Q: The target is a bacterial RidA family protein, with this sequence: MAGQIAEDTTQDIRGQTREVLGHIDRLLAEANSDKAHLLSVQIYISDLANFEGMNAEWDAWVAPGNTPPRATVEAKLADPALLVEIVVVAAQRS

The starting design is a 91-residue minibinder: DHFFVNRNERSGAPVARGRGLTVMIIDLKASEERIRRQIRAMADLQSANYSPRVRRRVREMAEEFVREHPRPTFEELAAFVRRVMAYLAAQ

Here is the predicted structure of the unmutated complex.
């Protein structure tokens, strides 16, 4: 999964994260996969102050019993209005 | 398990990450050659924002893994990915 960003950048960190996670759900399903088959997750946030809000949405979203390895770093994103970008790798369902 | 780095470790300033990358999906039922290519690509993706030395090391780890596991299970691949992420977190 290539990096995913929110289309509506007027949202706060929780809104942008929720939107990005929704994009990931859709793209996984299109590729015959799902969040139970995630292999790795890389999260970029533009400001570490937003970590708690991003993590709240992540915790609500992650599949029960399948918590993929995740790394989060602070980094400048392509547009200053972007608060979060998420890159995933997943396996197809067997 | 989650790994956290306070800032970009490759420089004093973060580098903007923007590429038109597609979804990275691994098909473990593919041919051994395709599986090797997918795992190499995954390793390159995971290490893309690191130094050339780190990227070479991650690629070496991937080459070793595909030699030892030409048709890996999901669990074997997941364990490998965790090892790569742990290595990267230490850089």
């Amino acid at each position: 999964m290539a990096g995913q960003i929110a289309e509506d950048t007027t949202q706060d960190i929780r809104g942008q994260t929720r939107e990005v996670l929704g994009h990931i759900d859709r793209l996984l399903a299109e590729a015959n996969s799902d969040k139970a088959h995630l292999l790795s997750v890389q999260i970029y946030i533009s400001d570490l102050a937003n970590f708690e809000g991003m993590n709240a949405e992540w915790d609500a979203w992650v599949a029960p019993g399948n918590t993929p390895p995740r790394a989060t770093v602070e980094a400048k994103l392509a547009d200053p209005a972007l608060l979060v970008e998420i890159v995933v790798v997943a396996a197809q369902r067997s | 398990d989650h790994f956290f780095v306070n800032r970009n470790e490759r420089s004093g300033a973060p580098v903007a990450r923007g590429r038109g990358l597609t979804v990275m999906i691994i098909d473990l039922k593919a041919s051994e050659e395709r599986i090797r290519r997918q795992i190499r690509a995954m390793a390159d993706l995971q290490s893309a924002n690191y130094s050339p030395r780190v990227r070479r090391r991650v690629r070496e780890m991937a080459e070793e893994f595909v030699r030892e596991h030409p048709r890996p299970t999901f669990e074997e691949l997941a364990a490998f990915v965790r090892r790569v992420m742990a290595y990267l977190a230490a850089q």

Where does it sit?

A: Its third strand pairs with the target strand around A90, its third helix covers target L39, S40 and P69, and its N-terminal loop runs along target R70 to T72. All structures and outcomes here are a model's predictions, not laboratory measurements.

Q: What does the binder swap F3E do?

A: F3 rests on target A71 and makes backbone hydrogen bonds with R70 and T72. Predicted binding hardly changes, so the start is kept. The glutamate only grazes target M1, suggesting that those original contacts are dispensable.

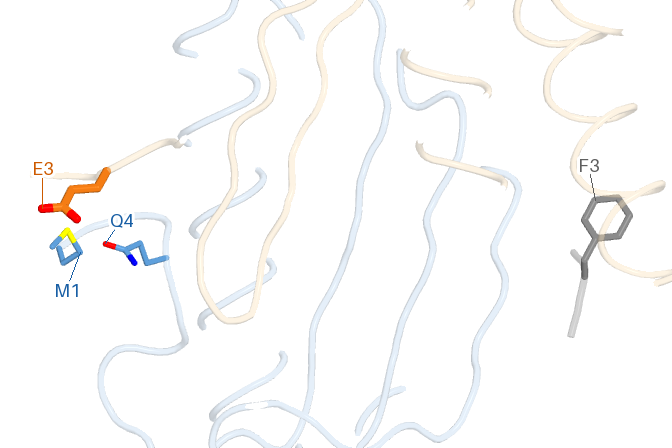
F3E near target M1 and Q4, with the old binder laid onto the new pose, the old side chain gray, the new one orange and target residues blue. Only one of the repeated predictions is pictured each time, with dashes for its possible hydrogen bonds; some don't hold up in repeat predictions, and the text doesn't count them.

Q: And I26W?

A: I26, in the third strand, touches target L39 and V89 and pairs with the backbone of A90 and Q92. The modelled interaction gets far weaker. Tryptophan keeps those contacts, but binder D27, K29 and N49 lose theirs, so its bulk may disturb the surrounding fit.

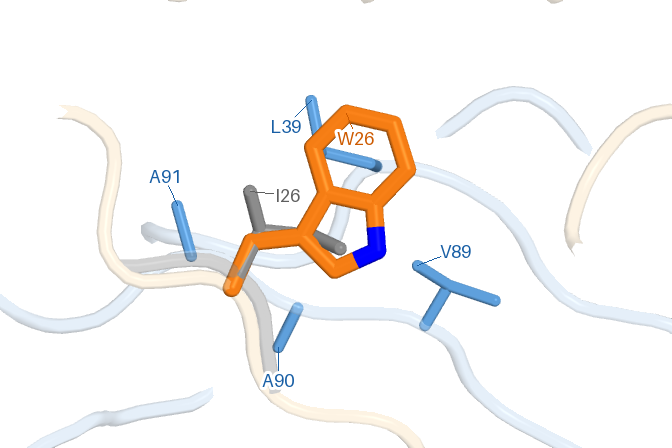
I26W beside target L39, V89, A90 and A91.

Q: What about F4L+V15F+F74R+R82Q?

A: F4 touches target L48, F51 and T72, and V15 brushes K76. In the third helix, F74 covers target H37, L39 and A91, while R82 meets T67 and P69. By the model, this design is less likely to bind. F15 gains target Y44 and A75, but L4 loses L48, Q82 loses T67, and R74 trades nonpolar packing for hydrogen bonds to target A36 and H37. Any of those losses could matter.

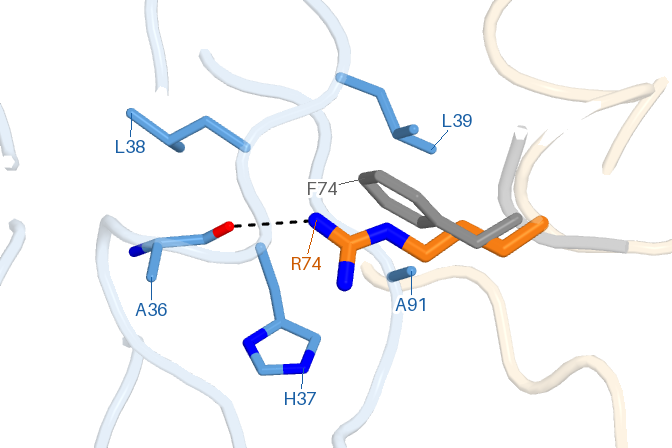
F74R among target A36, H37, L39 and A91.

Q: How does K29D fare?

A: Loop residue K29 lies against target S94. The modelled interaction stays level. Aspartate scarcely reaches S94, and the charge reversal is probably tolerated because it is peripheral.

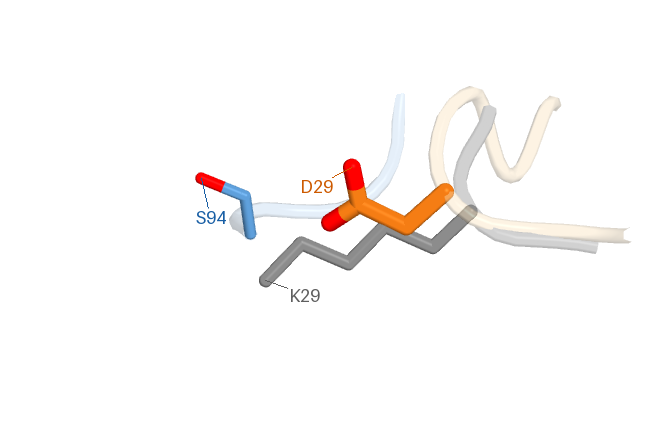
K29D next to target S94.

Q: What happens with P14Q?

A: P14, in the second strand, has no lasting target contact. The model makes this design more likely to bind, and it becomes the best design so far. Glutamine only skims target A31 and Q92, but the pose shifts: binder F3 reaches target H23 and L27, and binder A16 also meets L27. Proline lacks a backbone NH and suits strands poorly, so removing it may help the binder settle against this target helix.

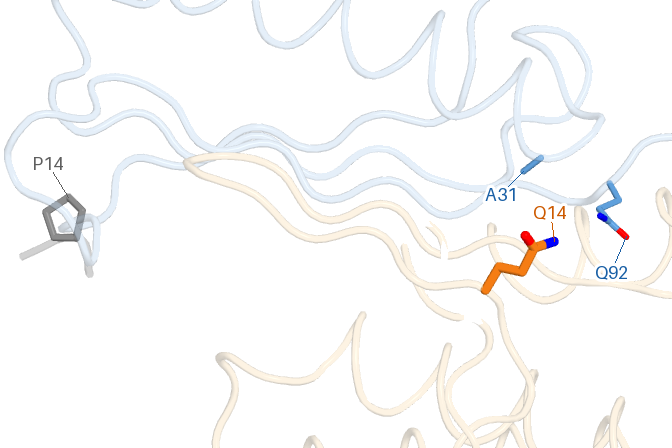
P14Q near target A31 and Q92, with the old binder laid onto the new pose.

Q: With Q14 carried forward, what of A13K+G20Y+L21V+L45Q?

A: A13 has no steady partner, G20 pairs with the backbone of target I86, L21 nestles among target V20, H23, I24 and I86, and L45 touches target V87. Predicted binding falls sharply. Y20 keeps the pairing, but V21 loses target H23 and I86, Q45 nearly leaves V87, and binder F3 returns to target R70. Poorer hydrophobic packing may contribute, though no swap is isolated.

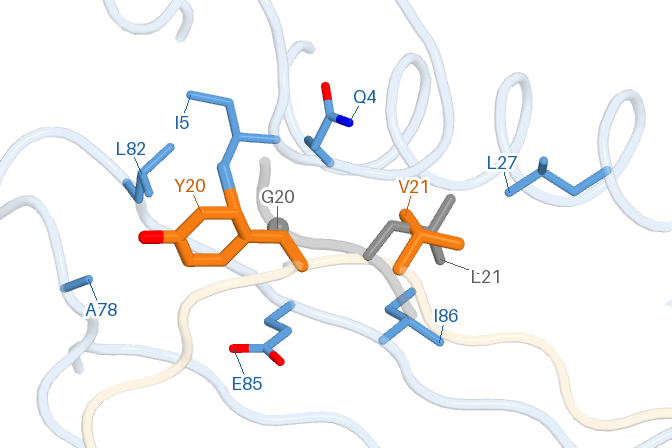
L21V and G20Y with target L27, L82, E85 and I86.

Q: And G20S by itself?

A: G20 makes its bond to target I86 from the loop just before the third strand. The modelled interaction gets weaker. Serine loses that bond, and the shifted pose takes binder F3 and A16 off the target helix. The turn may need glycine's small size or backbone freedom.

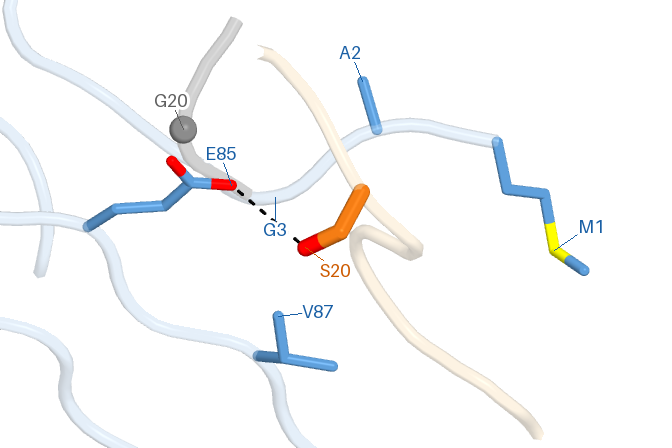
G20S near target A2, G3, E85 and V87, with the old binder laid onto the new pose.

Q: What does F3L do?

A: In the best design so far, F3 leans on target H23 and L27. The model finds binding about as likely as before. Leucine reaches both residues, so a ring seems unnecessary.

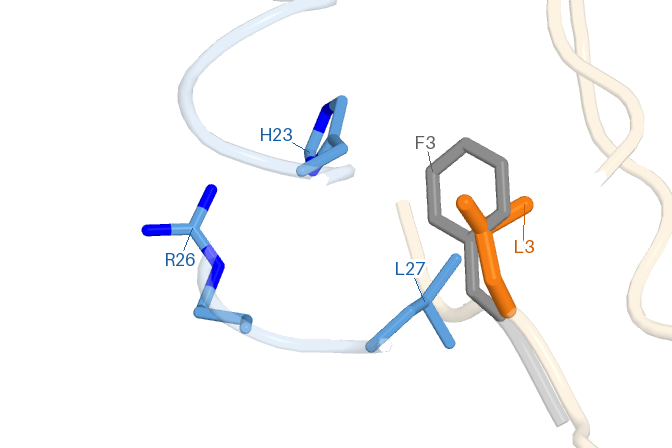
F3L beside target H23, R26 and L27.

Q: How about F3L+Q14I+G20L+L45D?

A: F3 and Q14 lie by the target helix, G20 bonds to target I86, and L45, in the first helix, meets target V87. This design is much less likely to bind, by the model. The pose moves and all those contacts go. Since F3L alone is neutral, plausible causes include losing glycine and putting a charge where leucine met valine.

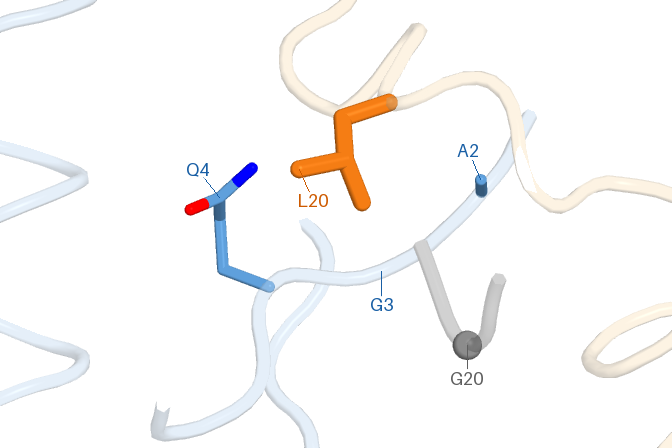
G20L near target A2, G3 and Q4, with the old binder laid onto the new pose.

Q: What comes of R7D?

A: R7, in the first strand, holds nothing steadily on the target. Predicted binding is essentially unchanged. Aspartate finds no partner either, while binder F4 replaces F3 on target L27, perhaps an even exchange.

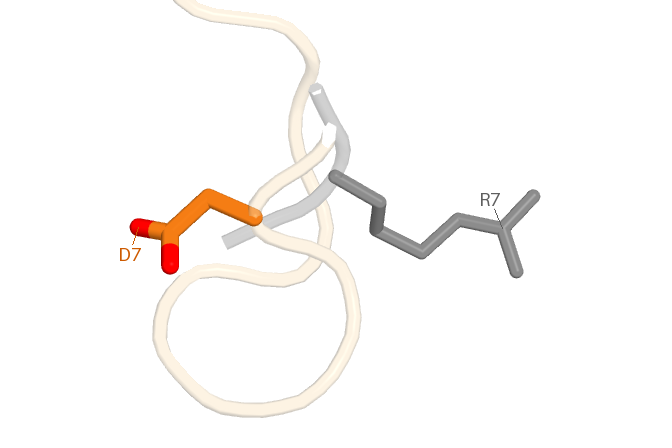
R7D, with no target residue close enough to draw.

Q: And K29R?

A: K29 still touches target S94. The modelled interaction is about as strong, so lysine stays. Arginine adds a hydrogen bond to target Q92, which may be worth little at an edge where water competes.

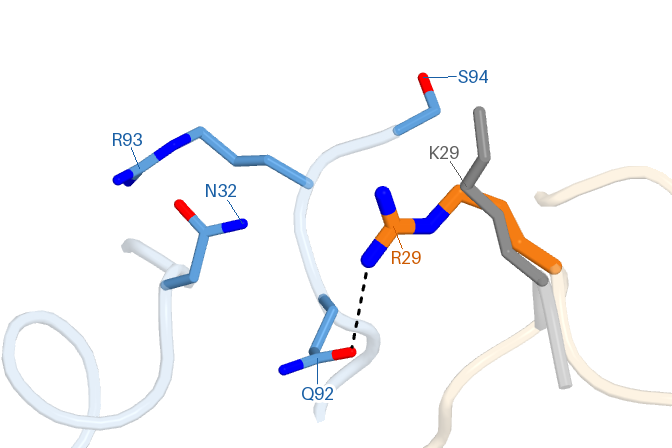
K29R with target N32, Q92, R93 and S94.

Q: What about V23S+I25Y+A78Q+V81I?

A: In the third strand, V23 touches target V88, and I25 touches A31 and Q92. In the third helix, A78 grazes target L39 and V81 presses on it. Binding becomes less likely in the model. Those contacts survive and Q78 adds hydrogen bonds to target L38 and N66, yet the pose shifts and binder F3 and A16 leave target L27. That loss may outweigh the gains.

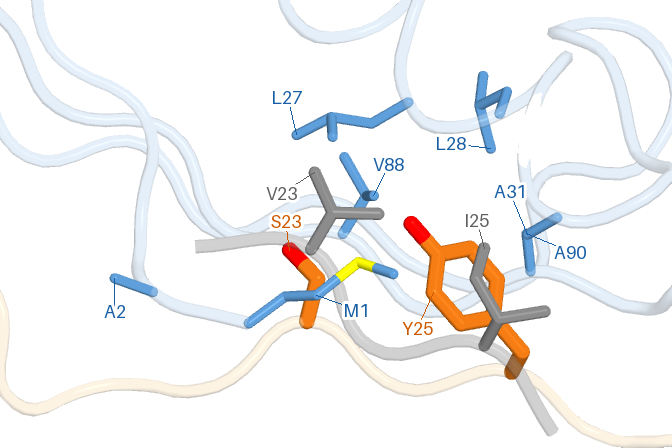
I25Y and V23S among target L27, A31, V88 and A90.

Q: How does A16I+T22L+V23I+M85L fare?

A: A16 touches target L27, T22 pairs with target I86 and V88, V23 touches V88, and M85 spans target S40, P69 and R70. The modelled interaction holds steady. L22 preserves the backbone pairing, I23 adds target I24 and L27, and L85 keeps only P69. Gains and losses may cancel.

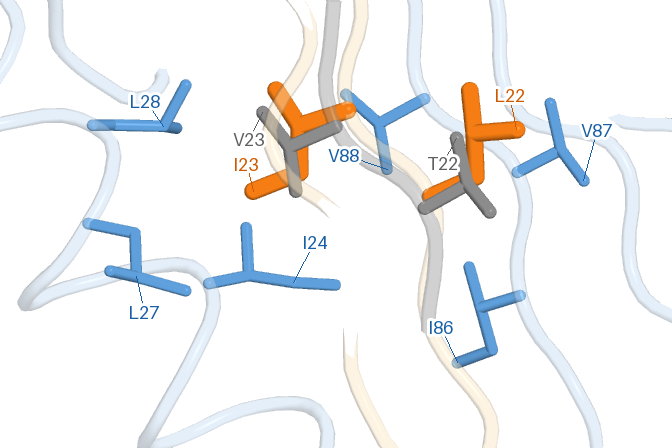
T22L and V23I with target I24, L27 and I86 to V88.

Q: And M24T+I25L+I26L+Q46S?

A: Binder M24 to I26 run along target V88 to Q92, and Q46 brushes target S40. The modelled interaction weakens greatly. Backbone pairing persists, but L25 loses target Q92, L26 loses V89, and binder L45 leaves target V87. Isoleucine's branched, strand-favoring shape may matter, which would also fit I26W, though these swaps cannot be separated.

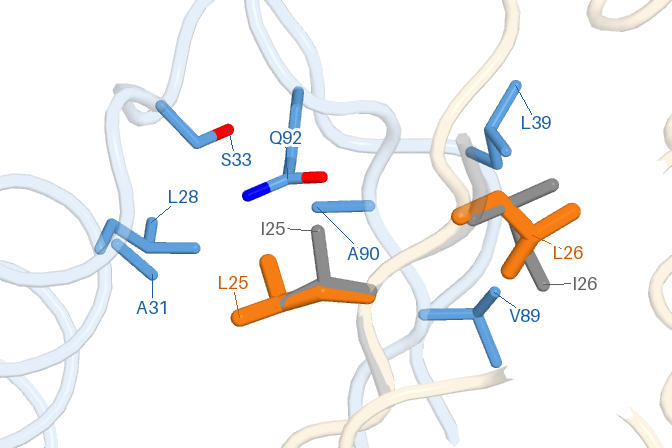
I26L and I25L among target A31, L39, V89, A90 and Q92.

Q: What does F3M+R19W+T22R+A78L do?

A: F3 sits on target H23 and L27, loop residue R19 on target L82, and T22 on target V87, while A78 skims target L39. The model rates this design less likely to bind. W19 moves to target Q16, E19 and V20, R22 stays paired, and L78 reaches target P69. The pose shifts, and binder M3 and A16 are off target L27, a possible cause.

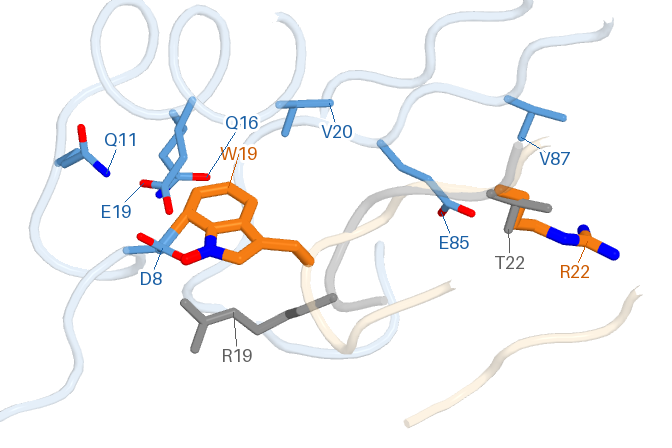
R19W and T22R with target Q16, E19, V20 and V87.

Q: What about A78I?

A: A78 only just reaches target L39. Predicted binding stays about the same, and alanine is retained. Isoleucine settles against target L39 and P69, but extra packing here apparently adds little.

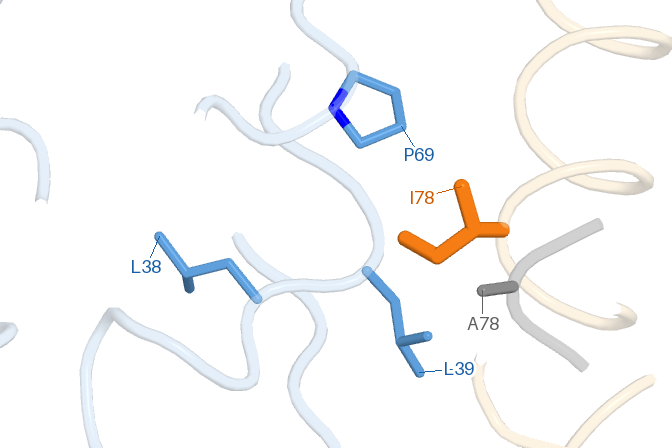
A78I beside target L38, L39 and P69.

Q: And S11G+R17K+L21F+R56A?

A: Of these, only L21, in the third strand, steadily touches the target, at V20, H23, I24 and I86. The modelled interaction gets stronger, making this the best design so far. F21 lies on target H23, I24 and L27, binder V23 gains I24 and L27, and binder R7 forms a salt bridge with target E30. The other new residues make no steady contact. A closer fit to the helix is a likely reason, but the credit belongs to the whole set.

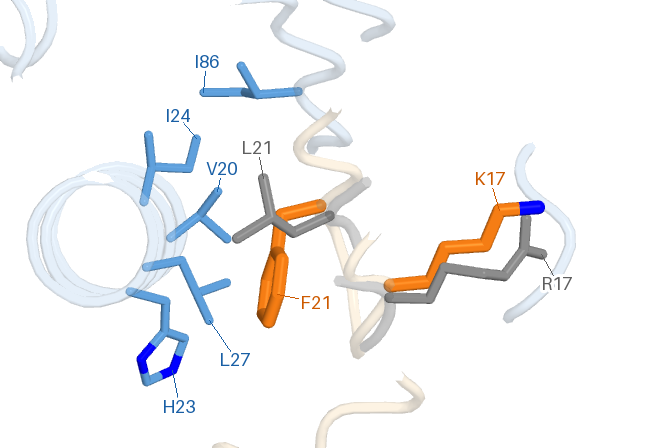
L21F and R17K with target V20, H23, I24, L27 and I86.

Q: Keeping those four, what does V81W do?

A: V81 rests on target L39 and S40. The design is less likely to bind, by the model. Tryptophan trades S40 for target V89, and binder L45 comes off target V87, as though the large ring props the surfaces apart.

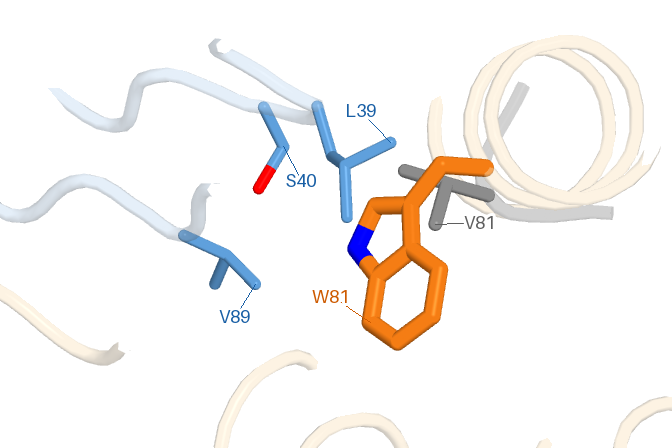
V81W against target L39, S40 and V89.

Q: How about F3W+V5A+F21H+F74L?

A: F3, V5 and F21 all touch target L27, and F74 covers target H37, L39 and A91. Predicted binding barely moves, so these swaps are not kept. A5 and H21 lose L27, L74 loosens, and binder R7 loses its salt bridge. W3 holds L27 and hydrogen-bonds to target E30, which may compensate, along with new bonds from binder Q46.

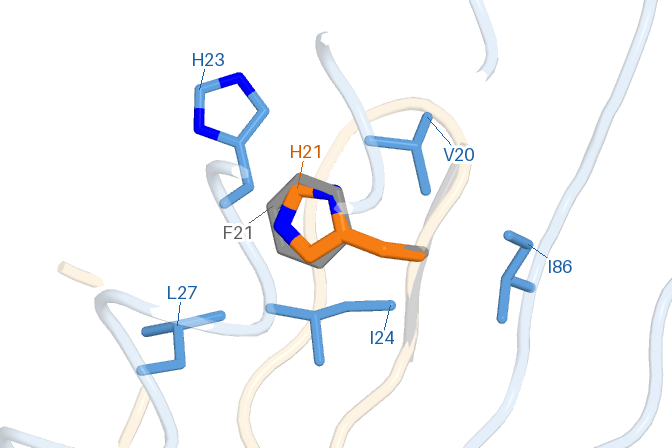
F21H among target V20, H23, I24, L27 and I86.

Q: Which design is best overall?

A: The one carrying P14Q and S11G+R17K+L21F+R56A. The model finds it far more likely to bind than the start and is confident of its interface. Its sequence is: DHFFVNRNERGGAQVAKGRGFTVMIIDLKASEERIRRQIRAMADLQSANYSPRVRARVREMAEEFVREHPRPTFEELAAFVRRVMAYLAAQ

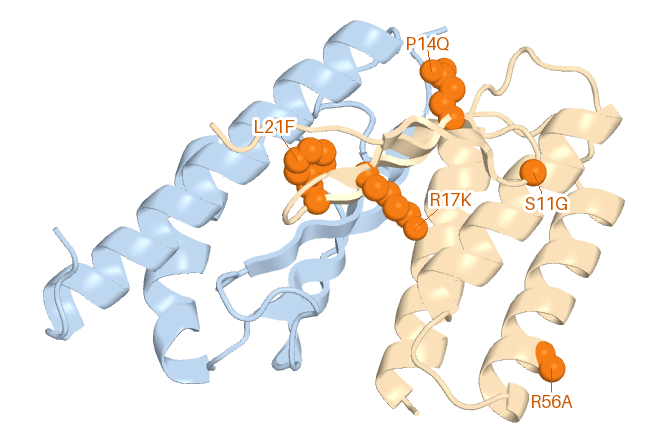
The whole final complex, target pale blue and binder pale orange, with side chains that differ from the start as orange spheres.

Q: What does this target want from a binder?

A: The predictions favor backbone pairing from binder positions 20 to 26 along target I86 to Q92, with hydrophobic packing on either side. They favor glycine at 20 and isoleucine at 26, and probably at 25. On one side, binder A16, F21 and V23 cover the target helix around L27, in a pose that appears once proline leaves position 14. On the other, nonpolar L45 meets target V87, while F74 and a compact V81 cover target L39.

Binder positions 3, 7 and 29 tolerate change, and 78 accepts isoleucine without benefit. The predictions argue against a side chain at 20, tryptophan at 26 or 81 and, less certainly, polar residues at 45. Added contacts do not appear to pay when the pose shifts and binder A16 leaves the target helix.